A phenylalanine sits in a glycine- and proline-rich loop of the target, a hemerythrin-like domain-containing protein from unclassified Elusimicrobiota. The binder is a nanobody. Every structure and every change in binding described here is computed, and none is measured.

Target sequence: MKPAIKDLMDDHQVILKMLRALNGMCLRLGEGKDVAAADLDAALDFIKTFADFCHHGKEEDILFPAMAEVGFPREGGPVAVMLMEHEQGRADVRSLSAALERARSGDSAALKDVSRSVMGYASLLSAHIGKEDNILYPMAMDAIPEARWKVLKNEFDLVESERMGPKRRAGYAALVDRLLLAYPAPELARPSGGMCH

Starting nanobody: QVQLVESGGGSVQPGESLRLSCQASGRDFFPVSMAWYRQAPGKQRELVARIGIGGKTEYGDSAWGRFTISRDNTRNTVYLQMTSLNVEDTAVYYCNGKVVDLGGDMREYDYWGRGTQVTVSS

Here is the predicted structure of the unmutated complex.
């Protein structure tokens, strides 16, 4: 396995834990139980920073352009599908953020929109990660020349240092573990599970 | 949902050259690997050449040194340049594609063309 790809797949393991915690929060909301506003805010910060700014940044700014150099076009191919799903995830995050703000302002109907946005995001990203780990990343490792992978790893390290750093990364890993303990849920084995109503 | 269409076959004399083409078409697909196989009368189908996304090539024993596979990713087309043809090269040449379904789970599927006849006779 290429070190750069291992970095991305390690990120996915942390993200999958957060998705599981999000499902646990969604289940509690559906049972009429409290979910701490600070925990929802921390989860949202994780999604925007760890999952999107850093992790998808490595993919969109570095991996996907390198795949384009070897014949995976930005439009009309597997990379285009992944980019479209990243944008759908961002739309779900915007909906979640808006619903959380409404809930803070006392709009009791906003909790349904929080749950809907969480469910949509978790379902989308769980299936998306499966496609990347099992299909896209193997295609990239087969197509991108060996000599290129050291450069890609170095470029990933720059994104990591600029957008994350070891202290923030350790803090996010601890956050995810804490939220899983507070909001337990079944592991996301397939997209058909994890709905909250 | 994916169709592979071969062209460029025909009758030639020994020592001449031919260029085969295979174009993939359809909706929501991406060809990962394209290949040429051939089947002569009374013989089993055999690999002639294969090309992957990164331009990696594999040649069957009968093609080595005489045939060149190439790929145009923008047109979803694979070519087989055949030189120094001899009578043993007479066969139906089939296009094969390993294709990812972009509209679904992104799994790979095999597709085959109907074939194009190459006849080498003096």

Numbering runs sequentially along each chain, without an antibody scheme. That phenylalanine is target F72, initially touched by the nanobody's F30 (CDR1) and I53 (CDR2). In CDR3, L102 and M106 meet a neighbouring patch around target V81. Each candidate mutates the current lead, at first the starting nanobody, and is compared with it.

Which direction does affinity for the target move with F30W and L102I?

Prediction: Downward. W30 keeps target F72 and P78 but trades P73 for G77, while I102 holds P78 and V81 and loses G77. Both remain hydrophobic, so shape may be the difficulty.

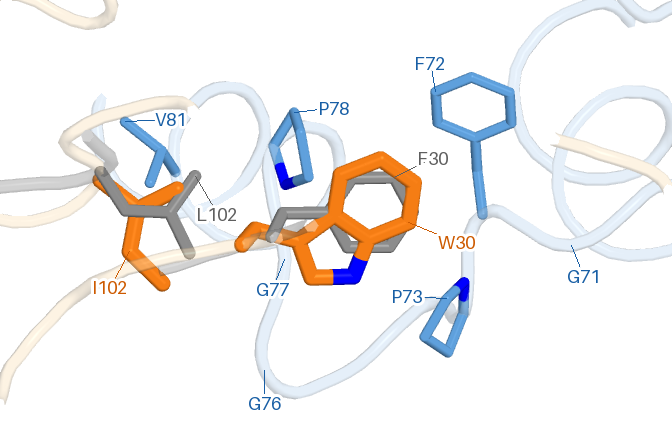
F30W and L102I near target F72, P78 and V81, with old side chains gray, new ones orange and target residues blue. In every panel, a dashed line is a polar contact in that particular model; the text counts only contacts that most of the models share.

Do G104D and M106I, both in CDR3, improve binding?

Prediction: No, they make it worse. M106 lies against target V81, M82, K131 and I135, whereas I106 keeps only I135 as the pose shifts. Position 104, which grazed target K131, now puts a negative charge near target E85. Repulsion and lost packing may outweigh new contacts elsewhere.

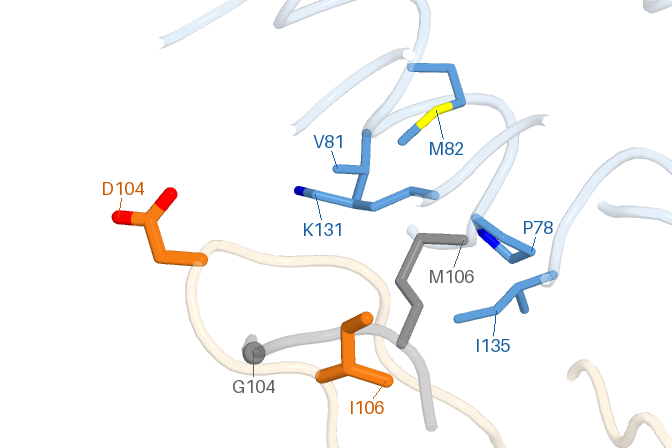
G104D and M106I beside target V81, M82, K131 and I135.

Would I53N with G104L tighten or loosen the grip?

Prediction: Loosen it greatly. N53 hydrogen-bonds to the backbone of target G71 but gives up packing on F72, and L104 only brushes K131, as glycine did. A polar amide is plausibly a poor substitute for hydrocarbon beside an aromatic ring.

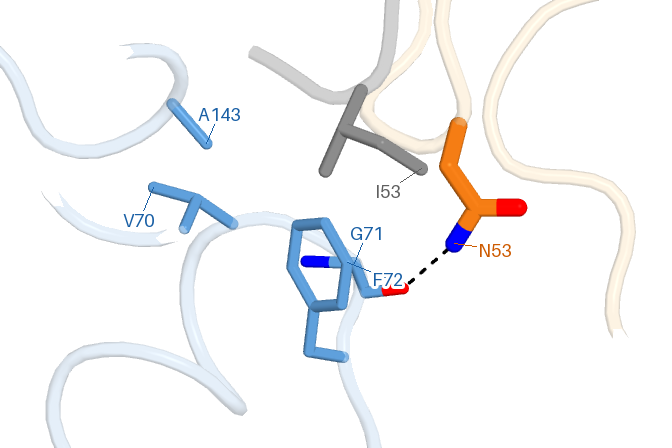
I53N beside target G71 and F72.

Which way does affinity go with F30V and G54I?

Prediction: Sharply downward. No reliable pose emerges, so new contacts cannot be read. Valine may be too short to span target F72, P73 and P78, or isoleucine too bulky where glycine skimmed target V70.

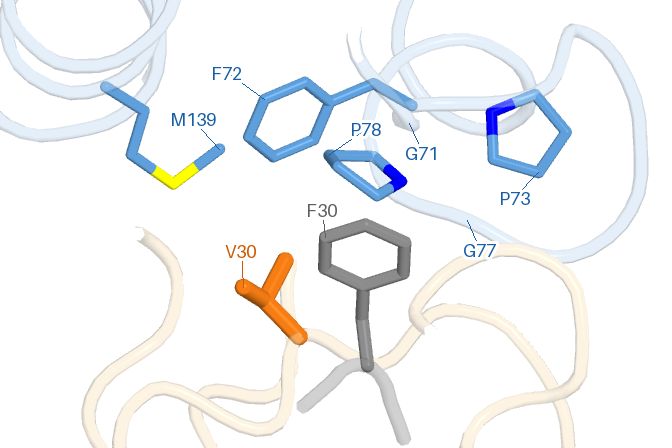
F30V with target F72, P73 and P78.

Does pairing F30L with G54K improve binding?

Prediction: No, it makes binding far worse, again without a dependable pose. This candidate also removes the ring facing target F72 and enlarges the glycine near V70, so the two effects remain entangled.

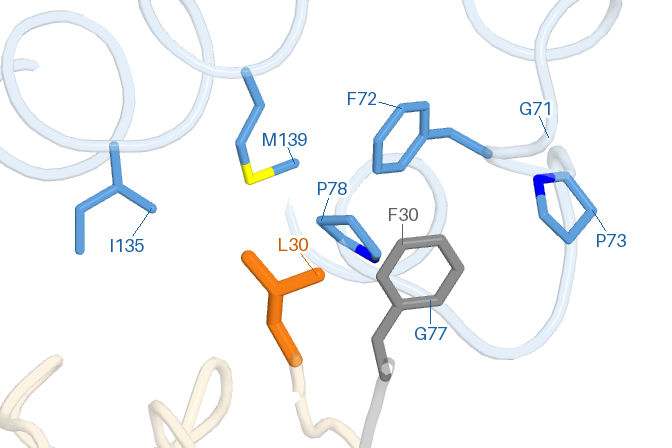
F30L with target F72, P73 and P78.

Would I53F and D105W tighten the hold or loosen it?

Prediction: Loosen it. F53 adds target G71 to its F72 contact, and W105 settles on target A127, whereas the aspartate only skirted K131 and I135. The nanobody's F30 and V32 also reach target M139. These added contacts do not explain the decline.

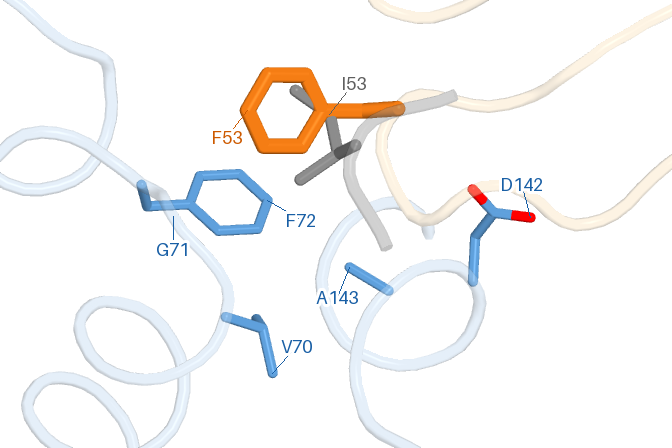
I53F next to target G71 and F72.

Where does affinity move with I53V and G54S?

Prediction: Upward, and this candidate becomes the current lead. V53 keeps target F72 and adds G71, while S54 lightly touches A143 as well as V70. M106 also gains target P78. Compact side chains may let CDR2 seat better, though neither mutation is tested alone.

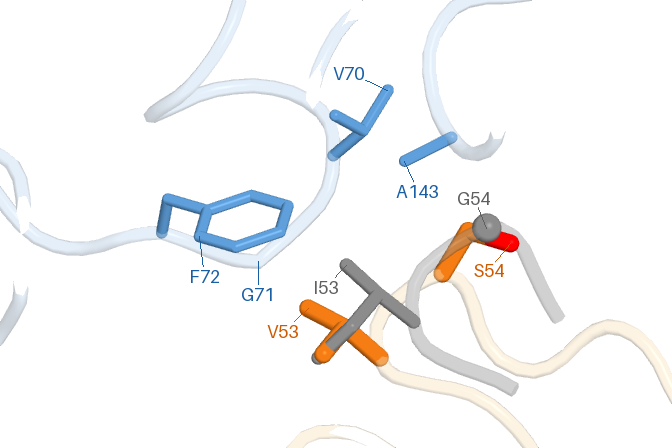
I53V and G54S among target V70, G71, F72 and A143.

Do F30R and L102P improve on the current lead?

Prediction: No, binding is much worse, and the placement of the nanobody is uncertain. Arginine brings charge to a position facing nonpolar target F72 and P78. Proline restricts the CDR3 backbone where leucine covered G77, P78 and V81. Either could be disruptive.

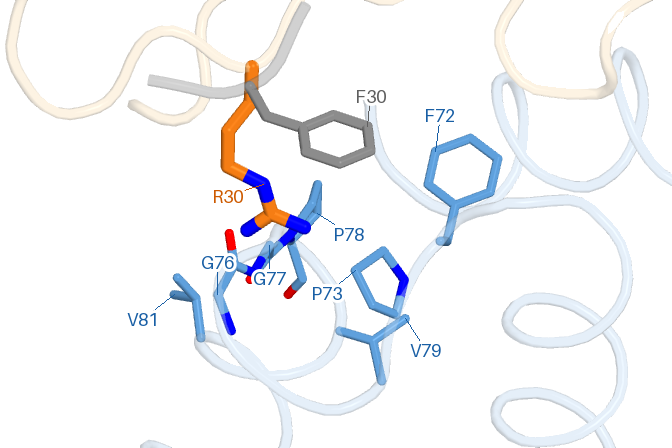
F30R, laid onto the earlier design's pose, near target F72, P73 and P78.

Would L102S with M106I tighten or loosen the grip?

Prediction: Loosen it. S102 retains only target G77, giving up P78 and V81, while I106 keeps all of methionine's partners. D105 gains a salt bridge to target K131 but also nears the like-charged E85. Lost nonpolar cover at 102 is a plausible cause.

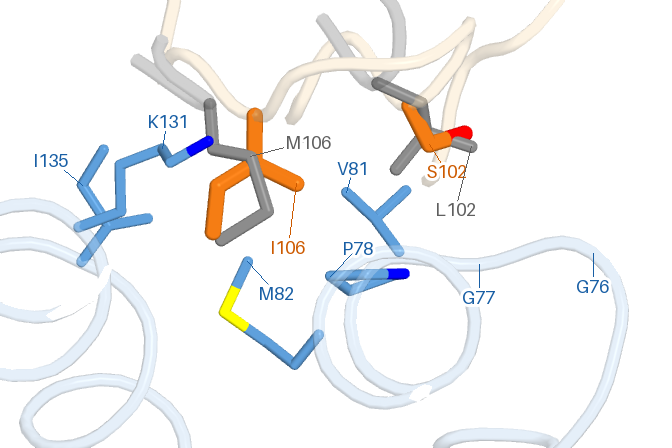
L102S and M106I beside target G77, P78, V81 and I135.

Which direction does affinity take with V99I and L102Y?

Prediction: Upward, and both mutations pass into the current lead. Y102 keeps leucine's contacts with target G77, P78 and V81, extends to G76 and hydrogen-bonds to its backbone. A flat ring with a hydroxyl seems suited to this glycine-rich stretch. V100 also gains target I135. Position 99 has no lasting target contact before or after, but could contribute indirectly.

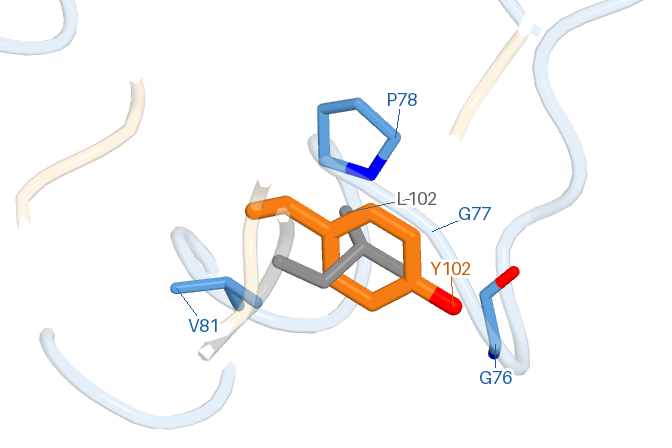
L102Y against target G76, G77, P78 and V81.

Does combining F30L and E108R improve binding?

Prediction: No, it makes binding worse. L30 keeps target F72 and P78 and adds P73. R108 rests on target I135, which glutamate scarcely reached, and hydrogen-bonds to the backbone of N134. M106 loses target M82, but the contacts offer no clear explanation.

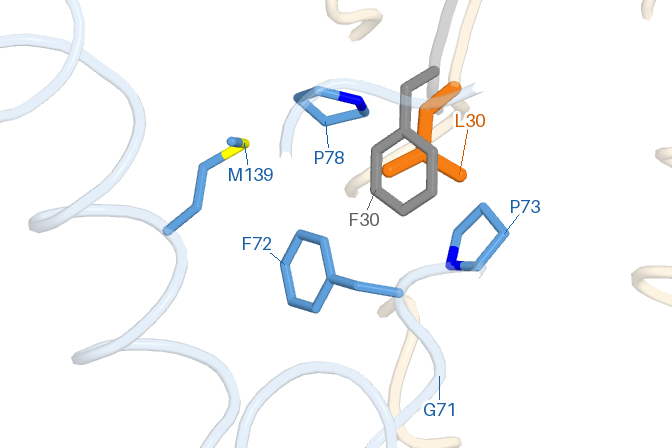
F30L near target F72, P73 and P78.

Would V32H and M106F tighten or loosen the hold?

Prediction: Tighten it, making this the current lead. H32, in CDR1, keeps valine's contact with target M139 and adds packing and a hydrogen bond with D142. F106 meets the same target residues as methionine (P78, V81, M82, K131 and I135), perhaps filling the space more snugly. F30 also gains M139. The gain belongs to the pair.

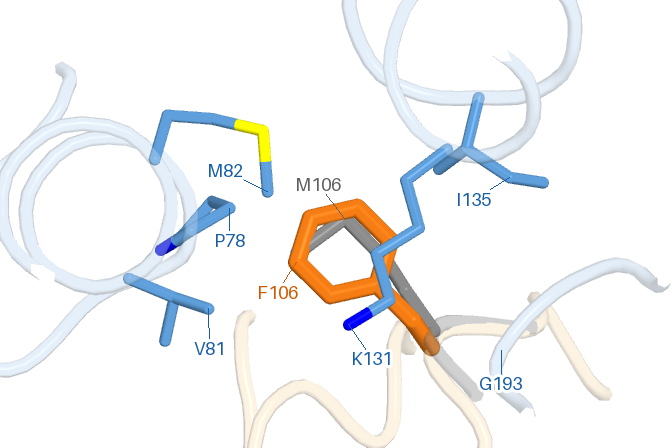
M106F among target P78, V81, M82, K131 and I135.

Which way does affinity move with V53L and D105Q?

Prediction: Downward. L53 touches target G71 and F72 just as valine does, and Q105 loses the aspartate's faint contact with target G193 and G194. Such small differences leave the result unexplained.

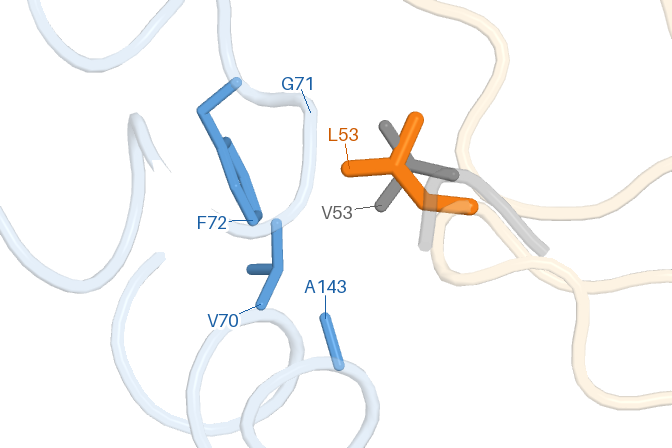
V53L beside target G71 and F72.

Do Y102F and F106I improve binding?

Prediction: No, they make it far worse. F102 preserves the ring's packing but, lacking a hydroxyl, loses the hydrogen bond to target G76. I106 no longer reaches target M82. Both losses may matter, in unknown proportion.

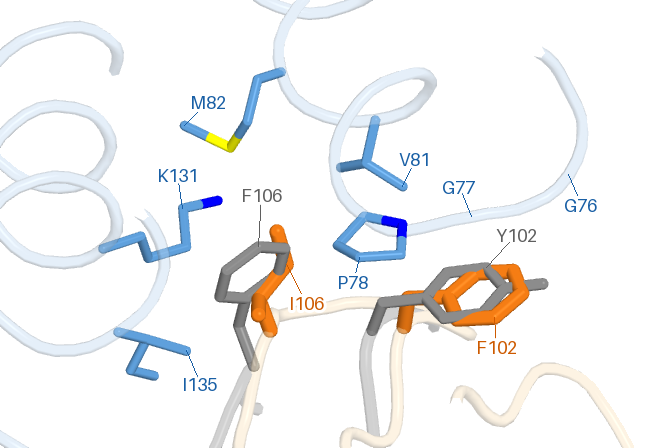
Y102F and F106I with target G76, P78, V81 and M82.

Would Y102S and F106S tighten or loosen the grip?

Prediction: Loosen it drastically, leaving no trustworthy pose. Both rings that covered target P78 and V81 are gone. Serine has a hydroxyl, but probably neither tyrosine's reach toward G76 nor enough surface for this nonpolar patch.

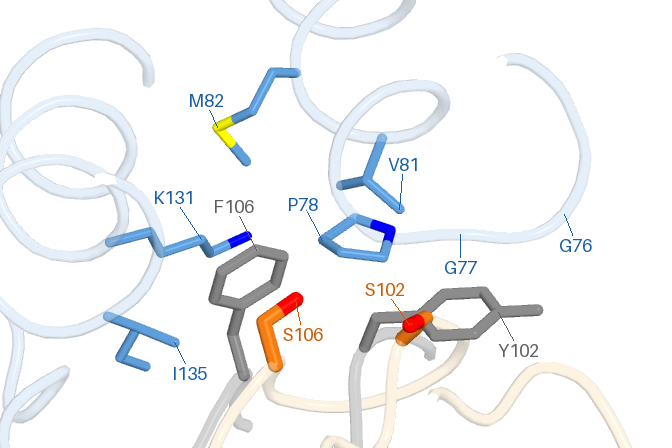
Y102S and F106S with target G76, P78, V81 and I135.

Which direction does affinity move with F30W and V53R?

Prediction: Steeply downward. W30 keeps phenylalanine's partners and adds target G71 and G77, but R53 loses F72 and only grazes G71. Y102 also loses its hydrogen bond to target G76. The larger ring may crowd the loop, and arginine may suit F72 less well than valine.

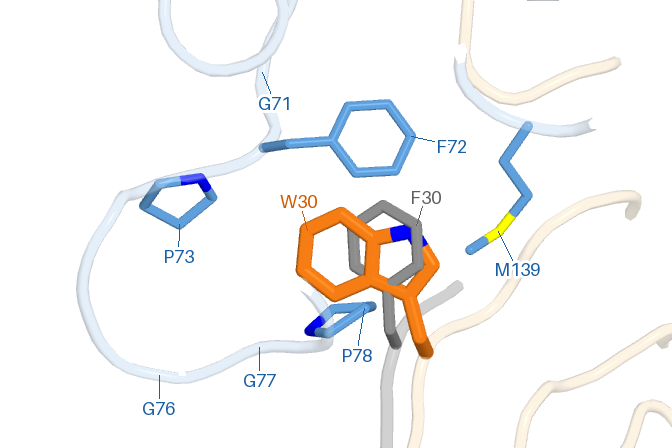
F30W among target G71, F72, G77, P78 and M139.

The best design overall carries V32H, I53V, G54S, V99I, L102Y and M106F. It is predicted to bind far better than the starting nanobody, with a confidently modelled interface.

Final nanobody: QVQLVESGGGSVQPGESLRLSCQASGRDFFPHSMAWYRQAPGKQRELVARIGVSGKTEYGDSAWGRFTISRDNTRNTVYLQMTSLNVEDTAVYYCNGKIVDYGGDFREYDYWGRGTQVTVSS

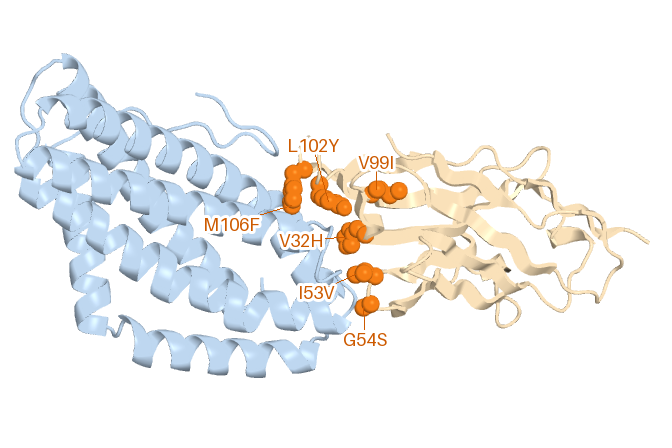
The whole final complex, with the target pale blue, the nanobody pale orange and side chains that differ from the start as orange spheres.

What does this target want from a binder?

The predictions favor three aromatic side chains around target P78. F30 also covers target F72, P73 and M139. Y102 lies along G76, G77 and V81 and bonds to the G76 backbone. F106 spans V81, M82, K131 and I135.

In CDR2 they favor compact residues: nonpolar V53 against target G71 and F72, and S54, which in the final model touches A143 and forms a backbone-to-backbone hydrogen bond with V70. H32 supplies a polar partner for target D142, V100 rests on I135 and M139, and R107 hydrogen-bonds to the backbone of S192.

The predictions disfavor replacing F30, polar or larger residues at 53, long or bulky ones at 54, small ones at 102 and 106, and a negative charge at 104 near target E85. Because the mutations come in pairs, each preference is an inference, and extra contacts alone do not ensure better predicted binding.